The target is a flavodoxin domain-containing protein from Corynebacterium, and the sequence used may be just one domain of it.

Target sequence: MTDIFYATLYGSTKQYADALAERLGVQAQEITKDSASLVDATSVDPIIVLSPIHGSFIRGAKFLNELGPEVVEKRKVCLAPVGIALDHVLEETDPAAVLLGDMADHVKRVYLPGRLNYSELAPDHHDIMETRVEKMKAKDERSENEEMMVETYDTDVDRVDLSRLDPIAEWVEG

Starting binder, a 70-residue minibinder: GLSEKQKEYFISIGEKIAFKVKNLDDDDFVDKQKLFYALFSEFLSKYLDEEGKKEIFDLFDKRFNNFSIE

Predicted complex (target, then binder):
């Protein structure tokens, strides 16, 4: 049976996880401290982990480390990081690979566009984004991603696109 | 400035620090981000002046200039 796990703080990752679960006829499970013990280590069925990108970190990468390399190498594993950065930038830099270490070659990555509603951010999260955007504004030249971040600062941006789950669903069936 | 080999060395250290910080039992990403930069900065200060540290941080952030909050 395909397992779907997710972490979420503001809801866009849960939105993707629920949509994928419905499409595949399974239930999505929020990652808890006990989630790794629920994984059938004898199965070869897919594991899909959807997780937000928070700063330099992806909670789903820690979860895959908790499963361990034996499980990750045996099961058909996909990590889907969700974030507001532009997809082609994330695909080119592949930040999840650093966090996965030696497991990276055994884990498929599919980066998904997320949602960033500044109006809903906790104060410390808003302060972090403000600091990052102020650094970007101070640059003489900015990347395409940095231009997007500056232009959208302090607005509500929803880039969730459920059709972007198609590569994951197709990969499960292939 | 720093040679390409020196840059890759210092970047590899940052990657190892990020990998270890990822695994800590605290799931608060704000705490992890603060700890990561403190540890990396402390390490770099042993070998680099402020200009060299800025160069390494700029390179590291370029590879991870995807900072986001869901």
């Amino acid at each position: 049976m395909t397992d779907i796990f997710y972490a979420t703080l503001y809801g866009s990752t849960k939105q993707y996880a629920d949509a994928l679960a419905e499409r595949l006829g399974v239930q999505a499970q929020e990652i808890t401290k006990d989630s790794a013990s629920l994984v059938d280590a004898t199965s070869v069925d897919p594991i899909i982990v959807l997780s937000p990108i928070h700063g330099s970190f992806i909670r789903g990468a820690k979860f895959l480390n908790e499963l361990g390399p034996e499980v990750v190498e045996k099961r058909k594993v996909c990590l889907a990081p969700v974030g507001i950065a532009l997809d082609h930038v994330l695909e080119e830099t592949d930040p999840a690979a650093v966090l996965l270490g030696d497991m990276a070659d055994h884990v498929k990555r599919v980066y998904l566009p997320g949602r960033l509603n500044y109006s809903e951010l906790a104060p410390d999260h808003h302060d972090i984004m403000e600091t990052r955007v102020e650094k970007m504004k101070a640059k003489d030249e900015r990347s395409e991603n940095e231009e997007m971040m500056v232009e959208t600062y302090d607005t509500d941006v929803d880039r969730v696109d459920l059709s972007r789950l198609d590569p994951i669903a197709e990969w499960v069936e292939g | 400035g720093l040679s390409e080999k020196q840059k890759e060395y210092f970047i590899s250290i940052g990657e190892k620090i990020a990998f270890k910080v990822k695994n800590l039992d605290d799931d608060d990403f704000v705490d992890k981000q603060k700890l990561f930069y403190a540890l990396f900065s402390e390490f770099l200060s042993k070998y680099l002046d402020e200009e060299g540290k800025k160069e390494i941080f700029d390179l590291f952030d370029k590879r991870f200039n995807n900072f986001s909050i869901e």

The site is built from target loops around Y10, F57 and I84, together with neighbouring helices that carry K62, L99, I128 and R132. All structures and binding outcomes here come from computational prediction, with no assay behind them. Mutations are always in the binder, and each mutant is made from and compared with the baseline, the best design so far.

## Mutant 1: positions 27 and 63

D to E at position 27 and R to K at position 63 give a large predicted loss. In the baseline, loop residue D27 forms salt bridges with target R59 and K62, while R63 only grazes target T93. Both mutations preserve charge, yet the mutant cannot be placed reliably. The longer glutamate may misalign the salt bridges, but neither mutation is tested alone.

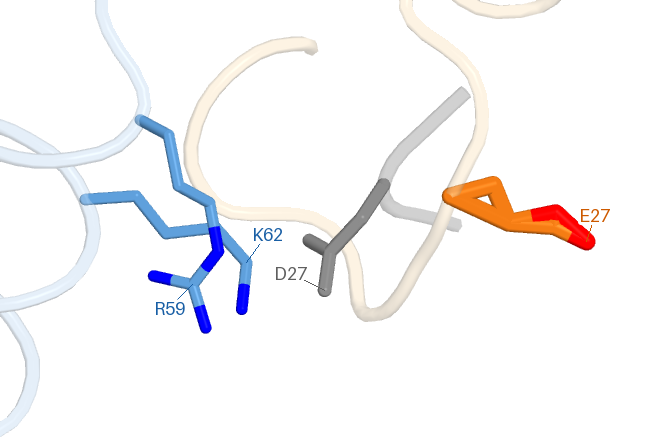
D to E at position 27 beside target R59 and K62, with the old side chain gray, the new one orange and target residues blue. The close-ups each come from a single predicted structure, whose polar contacts are dashed; the text counts only contacts that most of the models share.

## Mutant 2: positions 61 and 70

With D to Q at position 61 and E to Q at position 70, predicted affinity falls sharply. D61 hardly reaches target R132, but the terminal E70 hydrogen-bonds to the target backbone from L9 to T13. Such a run of backbone NH groups suits a carboxylate, so neutralizing E70 is the likelier cause. The mutant's pose is too uncertain to confirm this.

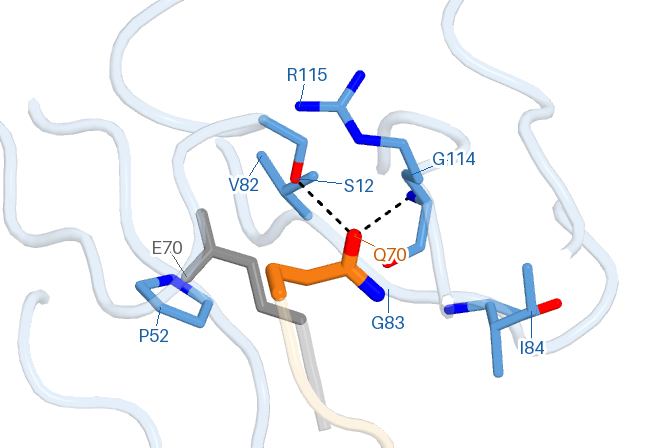
E to Q at position 70, with target S12, P52, I84 and R115.

## Mutant 3: positions 19 and 67

F to Y at position 19 with F to W at position 67 comes out ahead in the prediction. In the first helix, Y19 keeps its packing on target L99 and adds a hydrogen bond to target N65, plausibly through its hydroxyl. In the tail, W67 retains target G55, I128 and R132 but loses M129. The credit cannot be divided, and both enter the baseline.

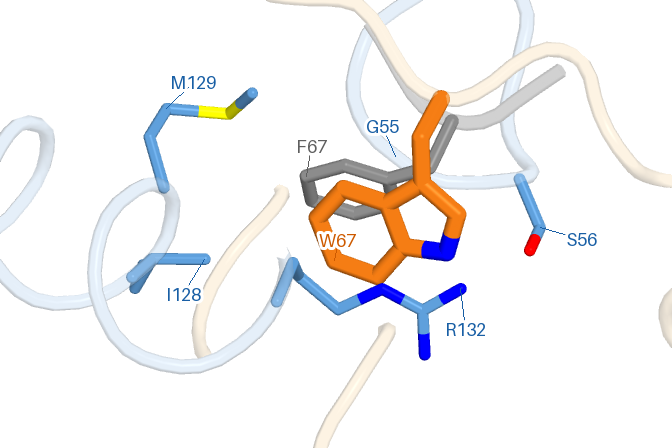
F to W at position 67, with target G55, I128, M129 and R132.

## Mutant 4: position 22

K to N at position 22 brings a large predicted gain. The lysine lies against target F57, A61 and L99 and hydrogen-bonds to the L99 backbone. Asparagine still touches F57 and L99 but bonds to the target's I58 backbone instead. A short, neutral amide probably fits better near the positive target residues R59 and K62. Although binder Y19 loses its new hydrogen bond, N22 is carried forward.

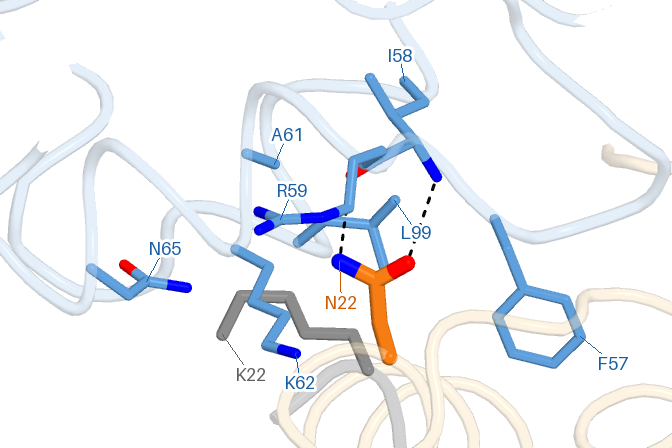
K to N at position 22, with target F57, I58, K62 and L99.

## Mutant 5: position 66

N to P at position 66 leaves predicted affinity about level. The asparagine, in the tail, makes little contact, whereas proline packs against target I53, G55 and L90. The added packing does not improve the prediction, and the baseline stands.

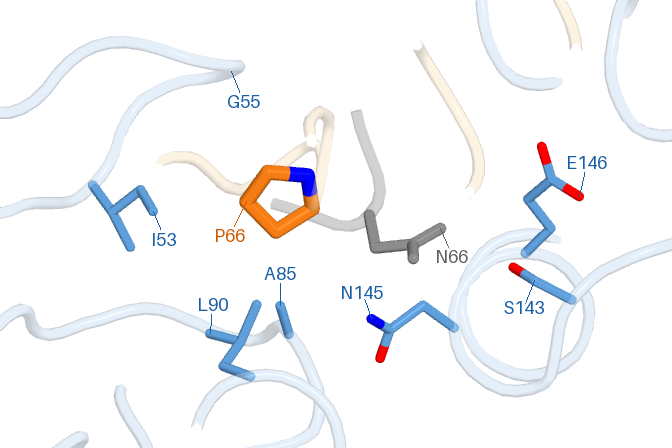
N to P at position 66, with target I53, G55 and L90.

## Mutant 6: position 64

The predicted effect of F to L at position 64 is neutral. At the end of the third helix, phenylalanine rests on target V98, while leucine only brushes S56, P95 and V98. The aromatic ring appears dispensable, but F64 stays for now.

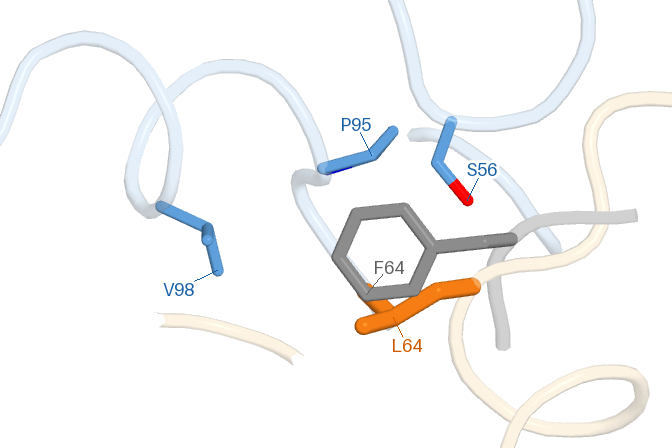
F to L at position 64, with target S56, P95 and V98.

## Mutant 7: positions 15 and 67

E to K at position 15 plus W to A at position 67 makes no real predicted difference. Either charge at 15 packs on target V98. W67 has little contact in the present baseline, and with alanine there, touching target R132, neighbouring tail residues gain hydrogen bonds to the target backbone. Neither mutation is kept.

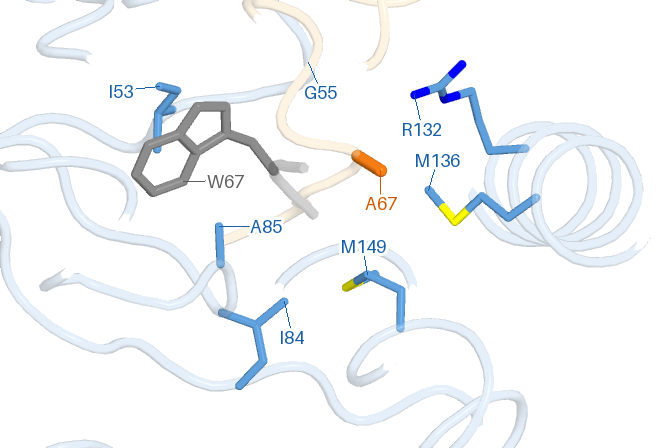
W to A at position 67, with target G55, I84 and R132.

## Mutant 8: positions 18, 37 and 67

A to L at position 18, Y to Q at position 37 and W to A at position 67 tie with the baseline in the prediction. L18 reaches further onto target S56, F57 and L99, and A67 meets target M149. However, Q37 gives up a faint contact with target R132, and binder F36 leaves target F57. These shifts may cancel.

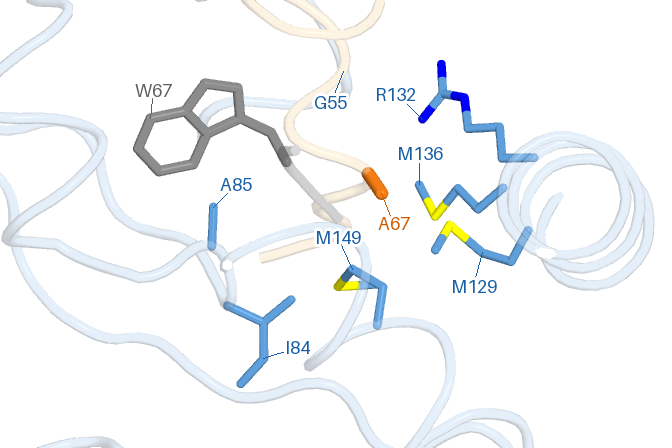
W to A at position 67, with target G55, I84 and M149.

## Mutant 9: positions 18, 33 and 67

Predicted affinity holds steady with A to L at position 18, Q to M at position 33 and W to P at position 67. L18 packs as before, M33 finds target I128, and P67 settles on target A85 and M149. Against this hydrophobic packing, binder D61 loses a salt bridge to target R132 and binder E70 loses some contacts. The baseline is unchanged.

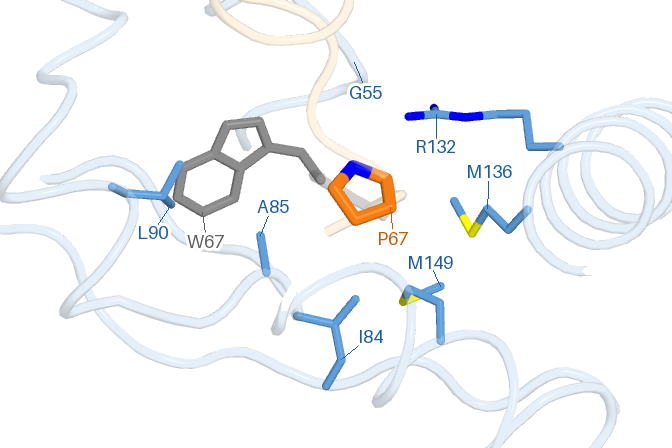
W to P at position 67, with target A85 and M149.

## Mutant 10: positions 32, 37 and 69

K to Y at position 32, Y to S at position 37 and I to M at position 69 come out behind in the prediction. Y32 replaces a like-charge encounter with target K62 by a hydrogen bond, and S37 has no lasting contact. M69 keeps target Y10 and M129, adds L116 and I128, and loses H54. Binder D25 and E70 each lose a backbone hydrogen bond, but the contacts identify no single cause.

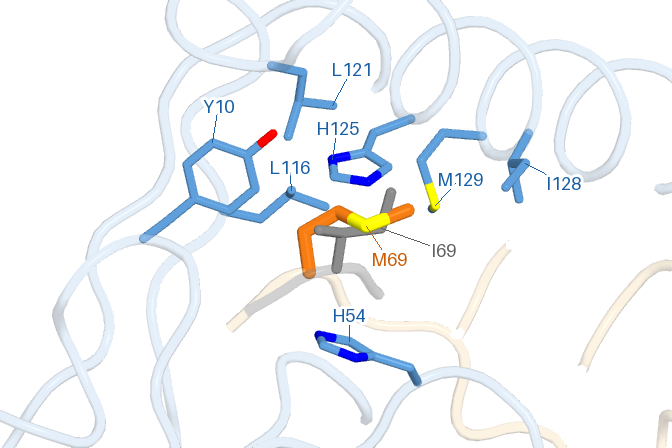
I to M at position 69, with target Y10, H54, L116 and M129.

## Mutant 11: positions 32 and 62

K to Q at both positions 32 and 62 yields neither predicted gain nor loss. Q32 still packs on target F57 and removes the positive charge near target K62, while binder position 62 stays off the interface. That repulsion seems to cost little, and the baseline keeps both lysines.

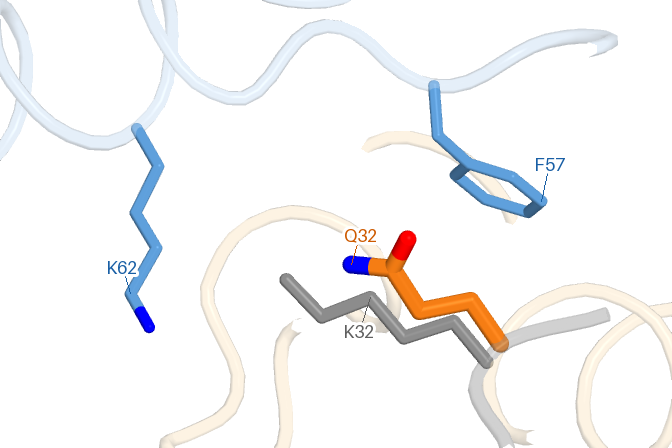
K to Q at position 32, with target F57 and K62.

## Mutant 12: positions 37 and 68

Y to F at position 37 with S to Q at position 68 is level in the prediction. F37 makes no persistent contact. Unlike the loosely placed serine, Q68 packs on target G83 and I84 and bonds to the I84 backbone. A longer polar side chain seems tolerated, but nothing is carried forward.

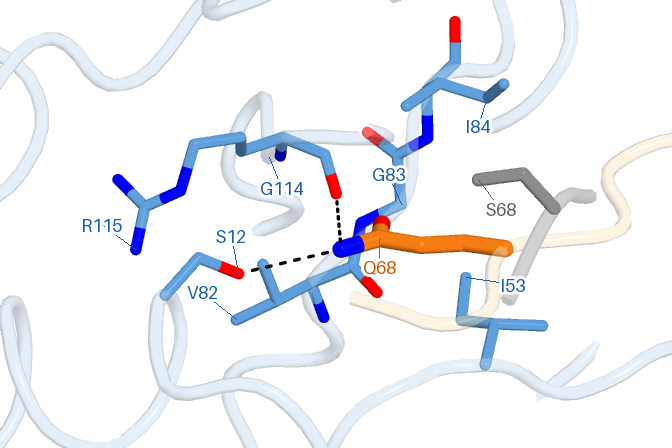
S to Q at position 68, with target G83 and I84.

## Mutant 13: position 18

A to L at position 18, now alone, leaves predicted affinity essentially unchanged. Leucine again covers target S56, F57 and L99, which alanine scarcely reaches, but binder F36 loses F57. One contact may simply replace another, and A18 stays.

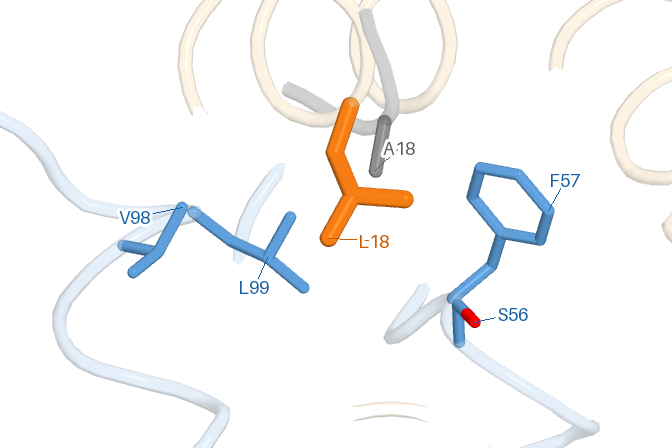
A to L at position 18, with target S56, F57 and L99.

## Mutant 14: positions 22, 30 and 58

N to K at position 22, V to L at position 30 and D to R at position 58 produce a large predicted loss. K22 trades the bond to the target's I58 backbone for its old one to L99. L30 extends from target I128 to D124 and H125, and R58 stays clear of the target. Given mutant 4, the restored lysine is the likeliest cause.

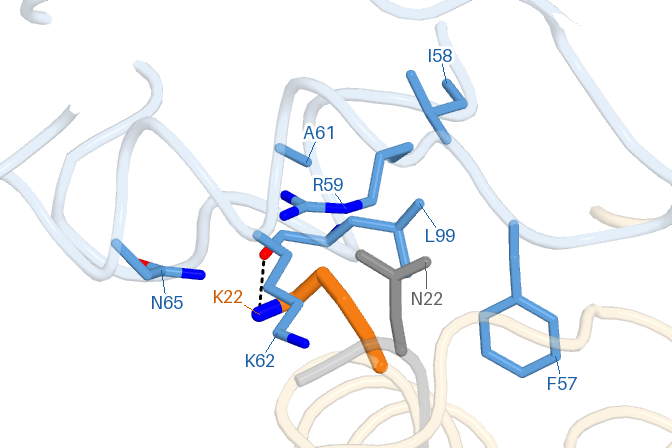
N to K at position 22, with target F57, I58, K62 and L99.

## Mutant 15: positions 64, 66 and 67

For F to L at position 64, N to P at position 66 and W to P at position 67, the predicted effect is positive. L64 packs on target P95 and V98, P66 on I53, G55 and L90, and P67 on M136, N145 and M149. Binder S68 gains hydrogen bonds to the target's I53 and G55 backbone. Each mutation has appeared in a neutral mutant, so the combination seems to matter, perhaps because adjacent prolines stiffen the tail in a fitting shape. All three join the baseline.

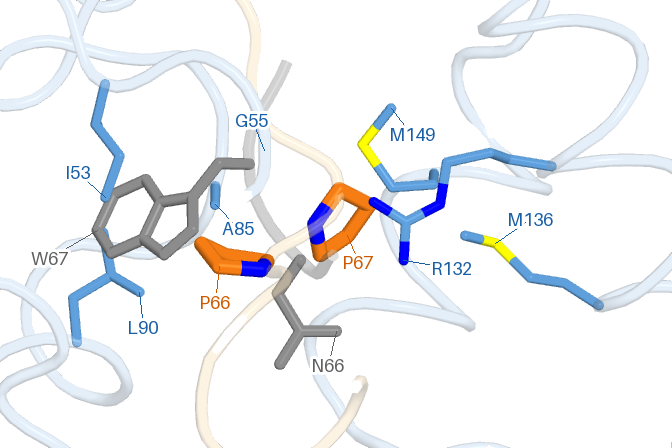
N to P at position 66 and W to P at position 67, with target I53, L90, M136 and M149.

## Mutant 16: positions 67 and 68

Predicted affinity falls with P to F at position 67 and S to G at position 68. F67 leaves target M136, N145 and M149 for R132, and G68 loses the serine's hydrogen bonds to target I53, G55 and I84. Both mutations could loosen the tail, and neither is kept.

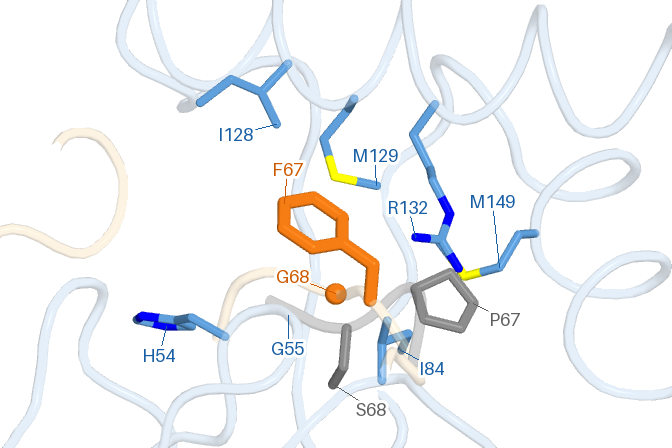
P to F at position 67 and S to G at position 68, with target G55, I84, R132 and M149.

## What the predictions favor

The best design is mutant 15, far ahead of the start in the prediction and with a confidently modelled interface. It carries Y19, N22, L64, P66 and P67.

Final sequence: GLSEKQKEYFISIGEKIAYKVNNLDDDDFVDKQKLFYALFSEFLSKYLDEEGKKEIFDLFDKRLNPPSIE

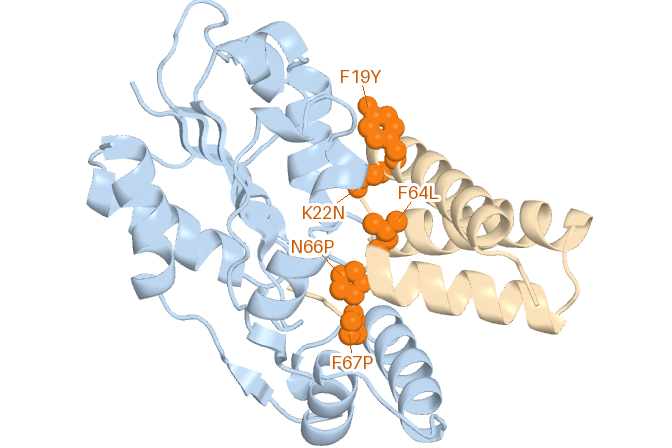
The final complex, with the target pale blue, the binder pale orange and side chains that differ from the start as orange spheres.

The clearest preference is for a short, neutral amide at binder position 22, bonding to the target's I58 backbone. The predictions also favor keeping E70 in the target's L9 to T13 loop and D27 against target R59 and K62, although both were changed only in double mutants. Y19 lies on target L99. In the tail, L64, P66 and P67 work as a set on largely hydrophobic target surface, followed by a polar residue at 68 that bonds to the target backbone and I69 against target Y10 and M129.

Avoid lysine at 22, and be wary of neutralizing E70, lengthening D27 or pairing F67 with G68. Extra packing at 18 or removing the charge at 32 brings no predicted gain in these mutants.